# A nanobody against a NifU C-terminal domain protein

The target is a NIF system FeS cluster assembly NifU C-terminal domain-containing protein from Burkholderiaceae. The site is a largely nonpolar helical surface with an adjoining loop and several acidic residues. The binder is a 124-residue nanobody.

Target sequence: MSAQLDDFRRALTPTREGLEAAGFDFEVSEVEGRMKLKVIAGAGACEDCLVPKSLFRDMAVAEIREAGLPERDFDIVYPVDGRRS

Starting binder: QVQLQESGGGLVQAGGSLRLSCAASGRTDSIFFMGWFRQAPGKEREFVATVLWSSGSTVYADFVKGRFTLSRDNAKNMVYLQMNSLKPEDTAVYYCGADERLVNPYYSGFYDYWGQGTQVTVSS

The two are predicted to dock like this:
């Protein structure tokens, strides 16, 4: 049941706003039961300036926990990840 | 504009403790990371610790090894660095920095605002 996906989007608002301030967009989606946190480069975004994925994960986990939401596995996708496909 | 003011530096013997404070004023609602760097004579400014202001998540440099603890007081726009088990190699000027973007917080070049620094001297 993915009725809770909007709850996760709401919990991750600080992350989204920080990414937008750095010139990125941020999407939360669900693929085959797995949540996906996707960072999208906007015009003029410095892709090399992004926080390391490990730090991004720690921040996302903390924000989800602070919102009182259940722990949930997720994948993190950065703009450079698309270049490997 | 954001202004930062450090305090709490001083002289302490090895094994001792100090607590550094940083007060933020001005347009503090835009702060994303706020934290500490240090600079010893002849060296580059080195990352110590930072906090993500919205969630309280903290990140520490490897050399900290649990000796330092970063905390914040949201009501007062303050961060504190509790430094325990101090070593002579911790001697440096400690700078408070603030950053308004979700970018790599390890690099001093991404921080938009800085305080004047506070000297920490650890004698053996």
């Amino acid at each position: 049941m993915s009725a809770q996906l909007d709850d996760f989007r709401r919990a991750l608002t600080p992350t989204r706003e920080g990414l937008e301030a750095a010139g990125f967009d941020f999407e939360v989606s669900e693929v085959e039961g797995r949540m996906k946190l996707k960072v999208i480069a906007g015009a003029g975004a410095c892709e090399d300036c992004l926080v390391p994925k490990s730090l991004f994960r720690d921040m996302a986990v903390a924000e989800i926990r602070e919102a009182g939401l259940p722990e949930r596995d997720f994948d993190i996708v950065y703009p450079v990840d698309g270049r490997r496909s | 504009q954001v202004q930062l003011q450090e305090s709490g530096g001083g002289l302490v013997q090895a094994g001792g403790s100090l607590r550094l404070s940083c007060a933020a004023s001005g347009r503090t609602d835009s702060i994303f990371f706020m934290g500490w760097f240090r600079q010893a004579p002849g060296k580059e400014r080195e990352f110590v610790a930072t906090v993500l202001w919205s969630s309280g998540s903290t990140v520490y440099a490897d050399f900290v090894k649990g000796r330092f603890t970063l905390s914040r007081d949201n009501a007062k726009n303050m961060v504190y660095l509790q430094m325990n088990s101090l070593k002579p190699e911790d001697t440096a000027v400690y700078y408070c920095g603030a950053d308004e973007r979700l970018v790599n917080p390890y690099y001093s070049g991404f921080y938009d605002y800085w305080g004047q620094g506070t000297q920490v001297t650890v004698s053996s």

Every structure and every effect on binding described here is computed, not measured. Numbering runs sequentially along each chain, without an antibody scheme. All substitutions are in the binder, and each variant is built on and compared with the working design, the best so far.

## The binding loops and the helical face

Say we engineer S54R into the binder's CDR2. Gain, loss, or no real change in predicted binding? A large gain. The starting design has no reliable placement on the target, whereas R54 now lies against the target's P14 and M59. Arginine's long stem can plausibly cover nonpolar surface that serine cannot reach. This variant becomes the working design.

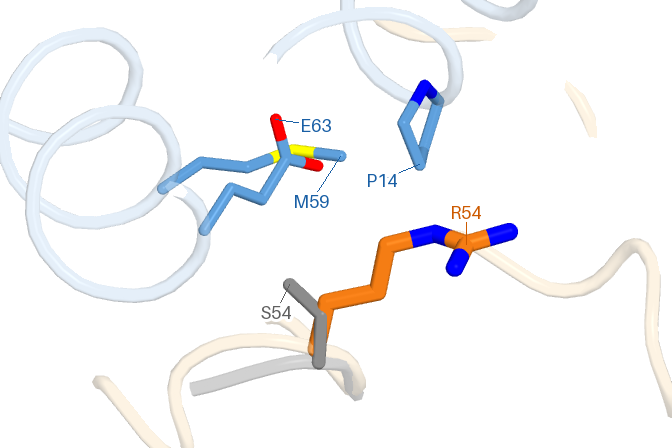
S54R near the target's P14, M59 and E63, with the old binder laid onto the new pose, the old side chain gray, the new one orange and target residues blue. Each close-up shows one of several predicted models, with close polar atoms joined by dashes; some don't hold up in repeat predictions, and the text doesn't count them.

Is complex formation predicted to be favoured or disfavoured by L102F/F110Y, both in CDR3? Neither, so the pair is dropped. F102 retains leucine's contacts with the target's T15, G18, L19, V51 and M59, and its backbone hydrogen bond to G18, while adding F56. Y110 meets the target's C49 as phenylalanine does. Lost contacts with the target's P14 and A22 may offset the addition.

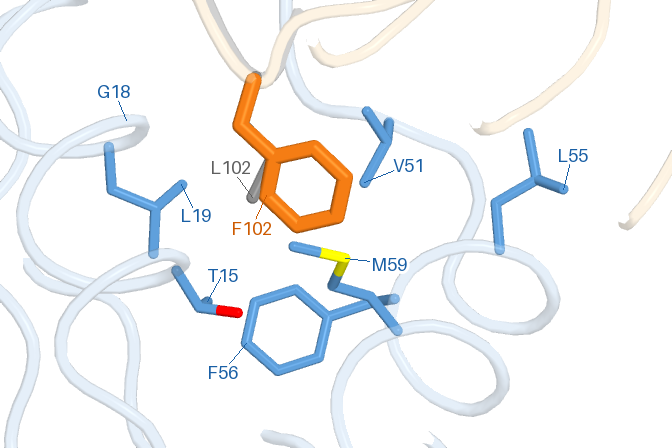
L102F among the target's T15, G18, L19, V51, F56 and M59.

Would F32I/F110H, in CDR1 and CDR3, be a gain or a loss for modelled binding? A large gain, and both are kept. F32 touches the target's P14, G18 and M59, but I32 only M59, while H110 stays against C49. The binder's L102 picks up the target's F56, and V103 picks up C49. Smaller side chains may let CDR3 settle closer, though neither substitution can be credited alone.

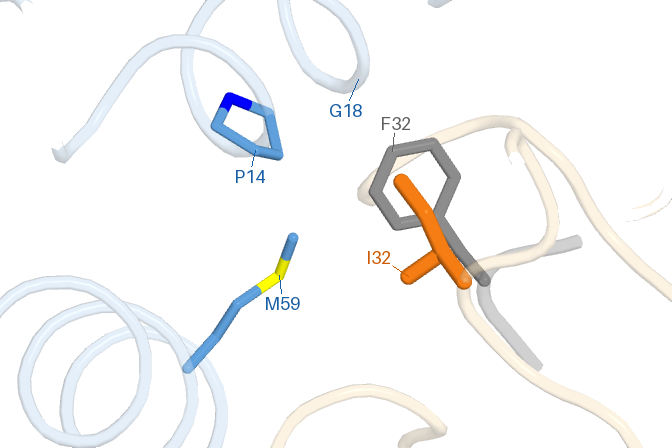
F32I beside the target's P14, G18 and M59.

Suppose we put I32L/S55N into CDR1 and CDR2. Does predicted binding rise, fall or hold? It falls steeply. L32 only grazes the target's G18 and M59, where isoleucine rests on M59. N55 trades serine's packing on the target's D58 for a hydrogen bond to its backbone and contact with A62. The binder's L52 also leaves the target's L55, so the new bond may come at the expense of fit.

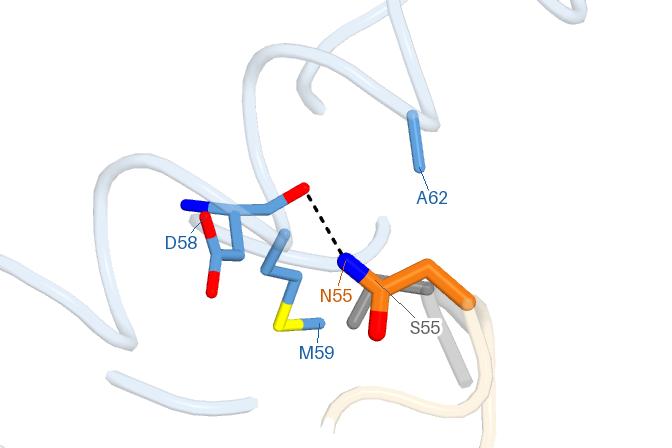
S55N near the target's D58, M59 and A62.

Does D99L/L102F/Y106W, all in CDR3, favour or disfavour the computed complex? It favours it, and all three carry forward. F102 has the same partners as leucine, W106 replaces tyrosine against the target's P52, and position 99 has no lasting target contact either way. Elsewhere, two contacts appear and two vanish. Tryptophan may cover the proline better, or L99 may alter the loop's shape, but the contacts do not settle it.

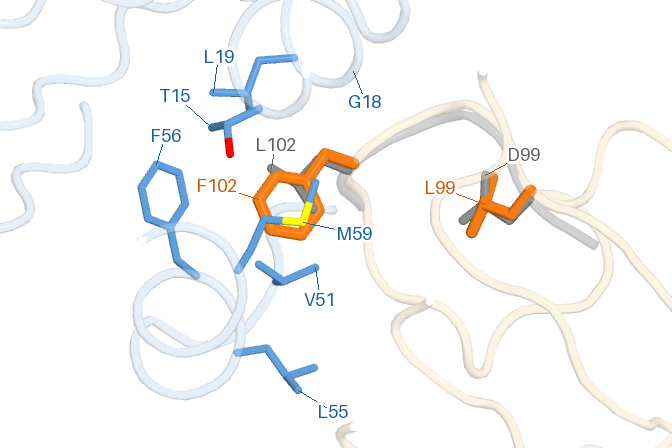
L102F and D99L, with the target's T15, G18, L19, V51, F56 and M59.

## The target's helix from L55 to E66

Would F33Y/V59L, in CDR1 and CDR2, help or hurt predicted binding? It hurts badly. F33 sits against the target's V51 and L55, which Y33 scarcely reaches. The binder's L59 keeps valine's contact with the target's L55. A hydroxyl may be unwelcome on this nonpolar patch, although the leucine could share the blame.

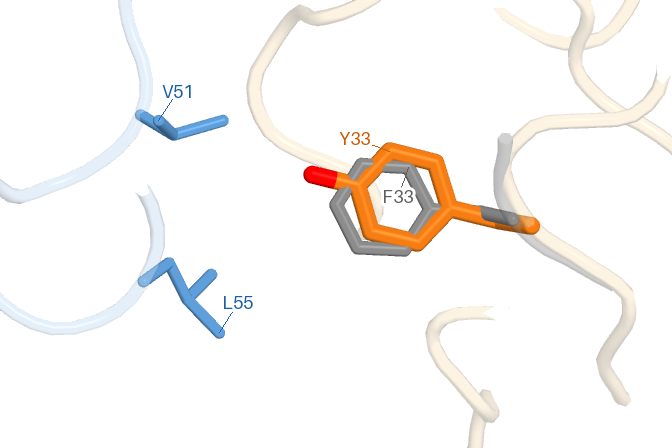
F33Y beside the target's V51 and L55.

Say we introduce R54N/H110S in CDR2 and CDR3. Gain, loss, or no real change in modelled binding? A loss. In the working design, R54 lies along the target's P14, M59 and E63 and forms a salt bridge with E66. Short, neutral asparagine loses the bridge and only brushes that surface. S110 gives up histidine's contact with the target's C49, so either could contribute.

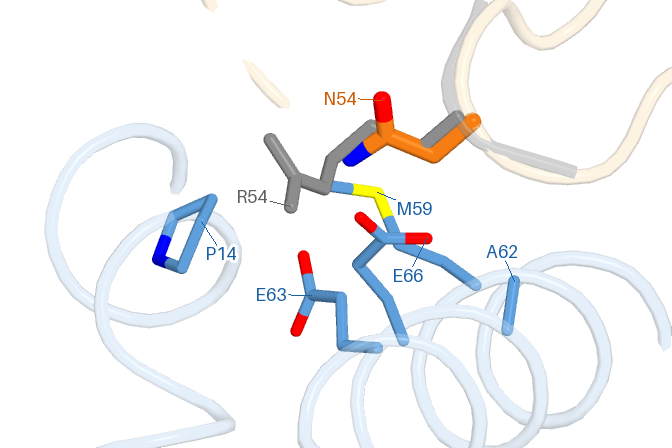
R54N with the target's P14, M59, A62, E63 and E66.

Is the predicted complex favoured or disfavoured by S55N/V59I in CDR2? Strongly disfavoured. N55 moves from the target's D58 to A62, and the binder's S57 loses its packing on D58 too. I59 still meets the target's L55. Asparagine again accompanies a large loss, which suggests it fits poorly here, though it is never tested alone.

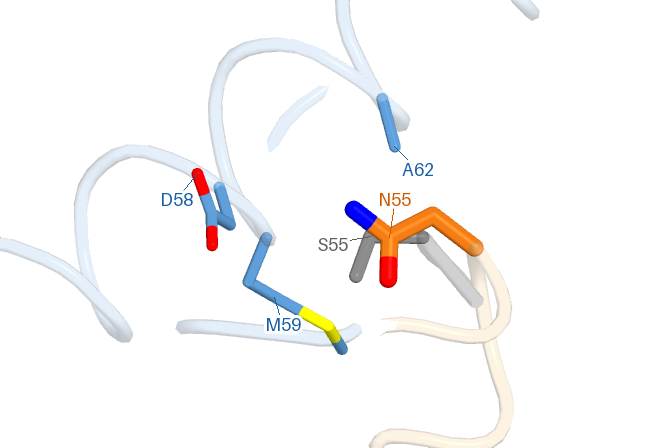
S55N near the target's D58, M59 and A62.

## CDR3 at the target's C49, with the neighbouring loops

Would R54K/V103A/N104P, spanning CDR2 and CDR3, be a gain or a loss for computed binding? A large loss. K54 keeps the salt bridge to the target's E66 but exchanges P14 for A62. A103 largely loses valine's contact with the target's C49. P104 touches the target's C49, L50 and V51, but proline has no amide hydrogen, and the backbone hydrogen bond to C49 disappears. Keeping the charge at 54 is not enough to rescue this combination.

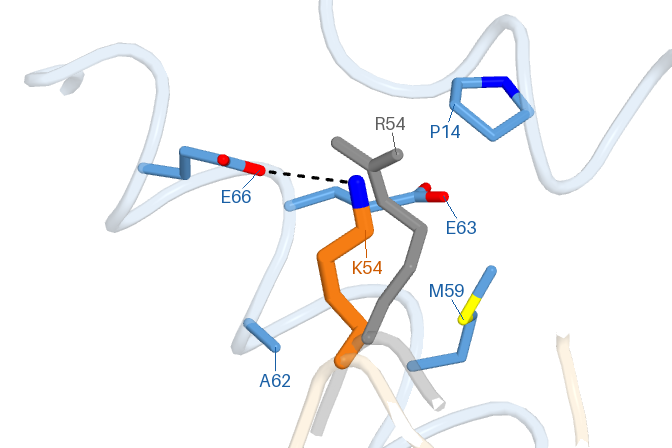
R54K with the target's P14, M59, A62, E63 and E66.

Suppose each loop takes a threonine, through I32T/S55T/N104T. Does predicted binding rise, fall or hold? It falls sharply. T32, like isoleucine, has little target contact, T55 stays on the target's D58, and T104 preserves the backbone bond to C49. However, the binder's L52 loses the target's L55 and D58, and R54 loses P14. CDR2 may be shifting, but no single cause stands out.

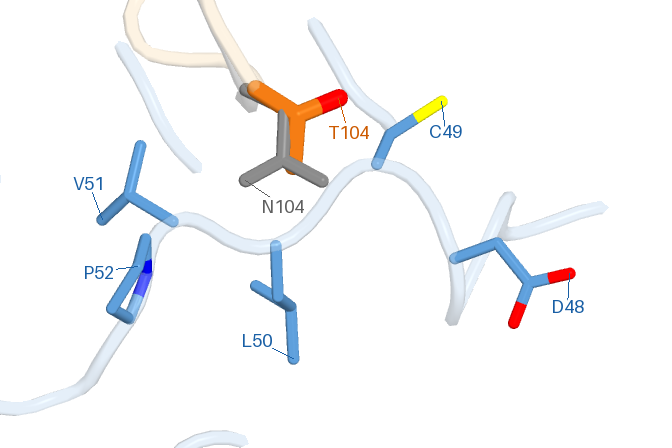
N104T beside the target's stretch from D48 to P52.

Does S57D/N104K, in CDR2 and CDR3, favour or disfavour the modelled complex? Neither, and it is not kept. D57 swaps serine's hydrogen bond to the target's D58 for a nearby like charge, while also touching L55. K104 retains the backbone bond to the target's C49, adds one to the backbone of D48 and reaches L50. A cost and a benefit may be cancelling.

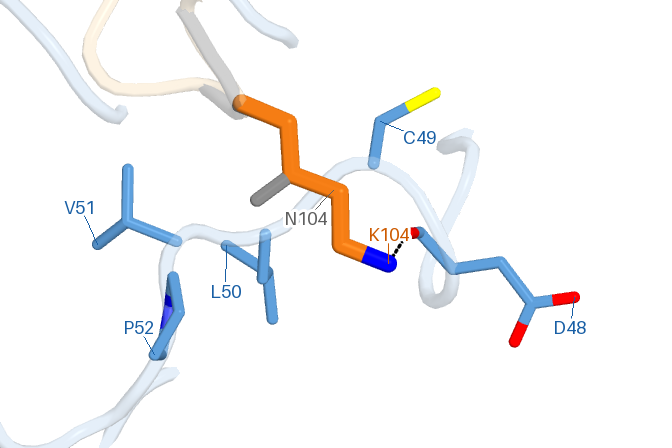
N104K beside the target's stretch from D48 to P52.

Would V103T in CDR3 be a gain or a loss for predicted binding? A loss. Both residues lie against the target's C49, so the contacts alone give no explanation. Threonine has nearly valine's shape, with a hydroxyl replacing a methyl, which suggests that this spot prefers a nonpolar group.

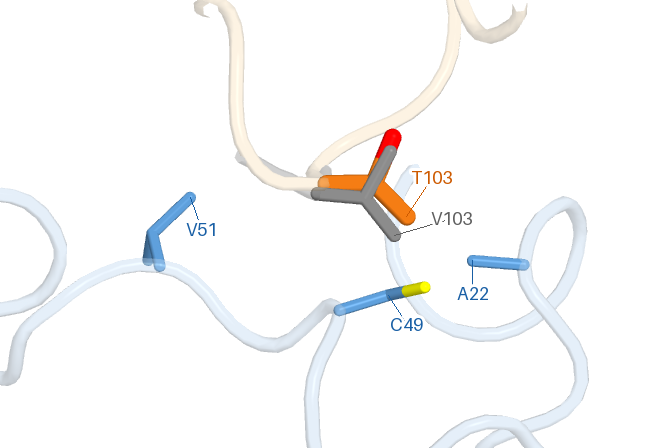
V103T near the target's A22, C49 and V51.

## Around the target's M59, V51 and D58

Say we engineer I32N into CDR1. Gain, loss, or no real change in expected binding? A large loss. Isoleucine only skims the target's P14, G18 and M59, and asparagine skims the last two. Such a small difference hardly accounts for the result. I32 may support the binder's loops in a way that a polar amide cannot.

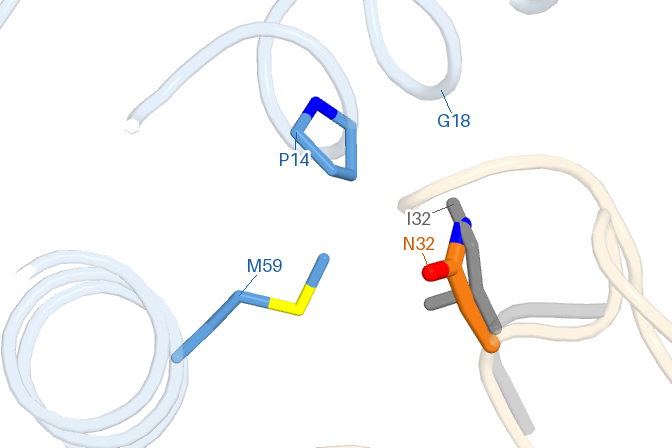
I32N beside the target's P14, G18 and M59.

Is predicted complex formation favoured or disfavoured by the CDR3 reversion F102L? Neither, so F102 stays. Leucine loses the target's T15 but retains G18, L19, V51, F56 and M59, along with the backbone bond. Either hydrophobic residue seems to fill this pocket. The earlier gain from D99L/L102F/Y106W therefore probably owes more to D99L, Y106W or both.

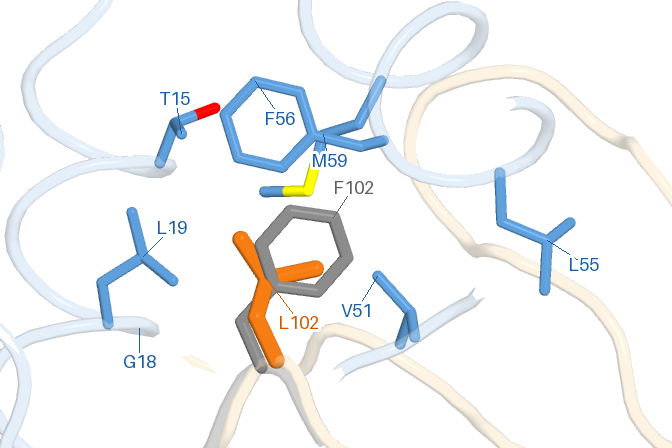
F102L among the target's T15, G18, L19, V51, F56 and M59.

Would F33V/V59I, in CDR1 and CDR2, help or hurt computed binding? It hurts greatly. V33 loses phenylalanine's hold on the target's V51 and L55, probably because it is too short, while I59 remains on L55. Both replacements for F33 weaken that contact, but both come with a change at binder position 59, leaving the effects unseparated.

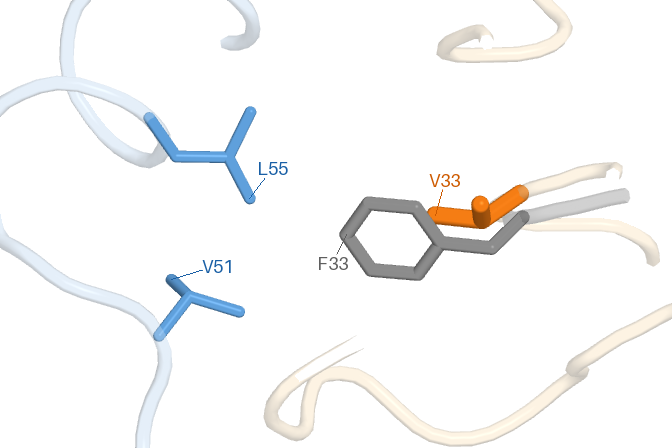
F33V beside the target's V51 and L55.

Suppose CDR2 receives S55D. Does modelled binding rise, fall or hold? It falls a long way. Aspartate still touches the target's D58, now bringing two negative charges together. The binder's L52 loses the target's L55, and R54 loses P14 and M59. Repulsion is a likely factor, but neutral asparagine and threonine also appear in much poorer variants, so size may matter too.

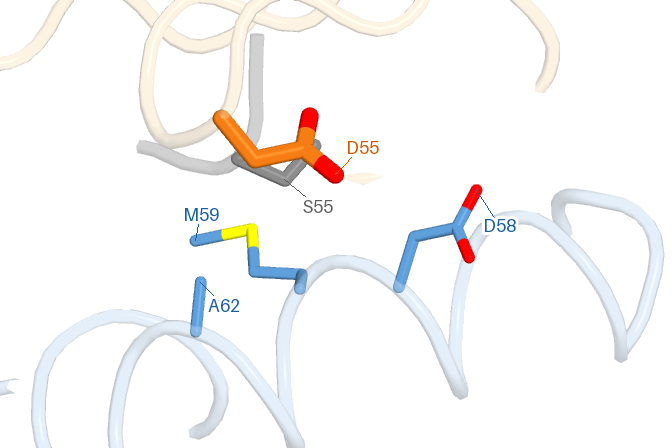
S55D near the target's D58, M59 and A62.

Does P105V/H110Q in CDR3 favour or disfavour the predicted complex? It strongly disfavours it. P105 just brushes the target's V51, and valine makes no lasting contact. Q110 sits more loosely on the target's C49 than histidine, and CDR2 loses contacts with M59 and D58. Proline may brace the loop, or the ring at 110 may be what is missed.

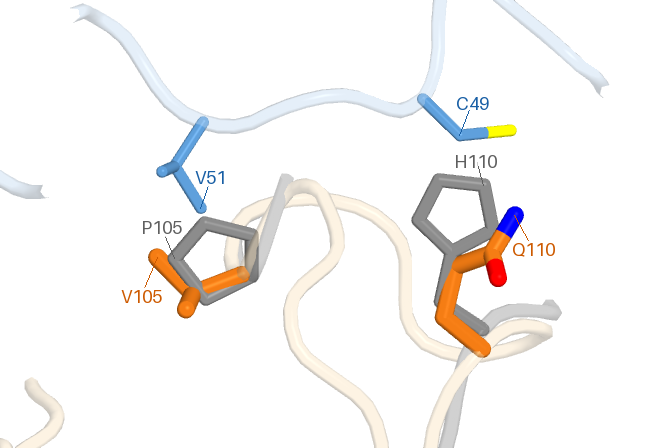
H110Q and P105V near the target's C49 and V51.

Would I32V/R54S, in CDR1 and CDR2, be a gain or a loss for predicted binding? A large loss. V32 grazes only the target's G18. S54 touches the target's P14 and hydrogen bonds to E63, but gives up M59 and the E66 salt bridge. The binder's F33 also slides from the target's V51 and L55 to M59. This agrees with the benefit of S54R alone, though I32V may contribute.

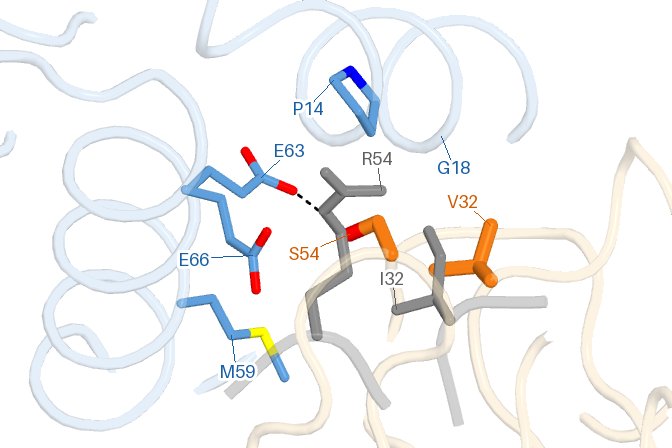
R54S and I32V with the target's P14, G18, M59, E63 and E66.

## The whole interface

The best design carries F32I/S54R/D99L/L102F/Y106W/F110H. It has a confidently modelled interface and is predicted to bind far better than the starting design.

Final binder: QVQLQESGGGLVQAGGSLRLSCAASGRTDSIIFMGWFRQAPGKEREFVATVLWRSGSTVYADFVKGRFTLSRDNAKNMVYLQMNSLKPEDTAVYYCGALERFVNPWYSGHYDYWGQGTQVTVSS

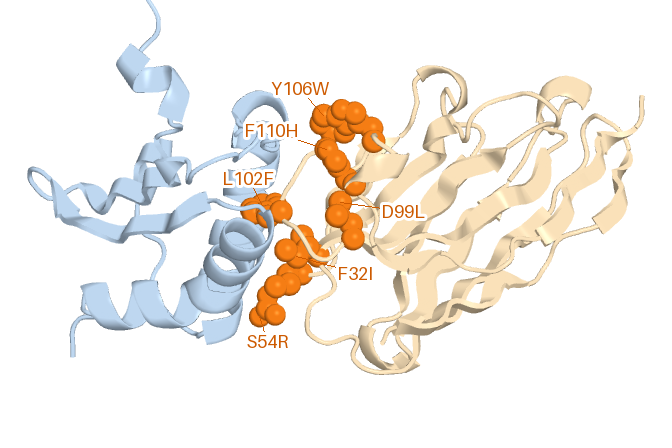
The final complex, with the target pale blue, the binder pale orange and side chains that differ from the start as orange spheres.

What does this target want from a binder? The predictions favour nonpolar coverage at the centre: phenylalanine or leucine at binder position 102 in the pocket around the target's L19, V51, F56 and M59, and the binder's F33, L52 and V59 around the target's L55. Backbone hydrogen bonds join binder positions 102 and 104 to the target's G18 and C49. The binder's nonpolar V103 and ring-bearing H110 also meet C49, while W106 covers the target's P52 and R101 rests on A21 and A22.

On the acidic side, the predictions favour a long, positive arginine at binder position 54, reaching across the target's M59 to E66, and a small, neutral serine at 55 beside D58. Isoleucine is the preferred residue at binder position 32 despite its slight contact.

The clearest things to avoid, on these predictions, are asparagine at 32, aspartate at 55 and threonine at 103, each unfavourable alone. Shortening R54, enlarging S55, replacing F33, P105 or H110, and putting proline at 104 also accompany predicted losses, though only in combination with other substitutions.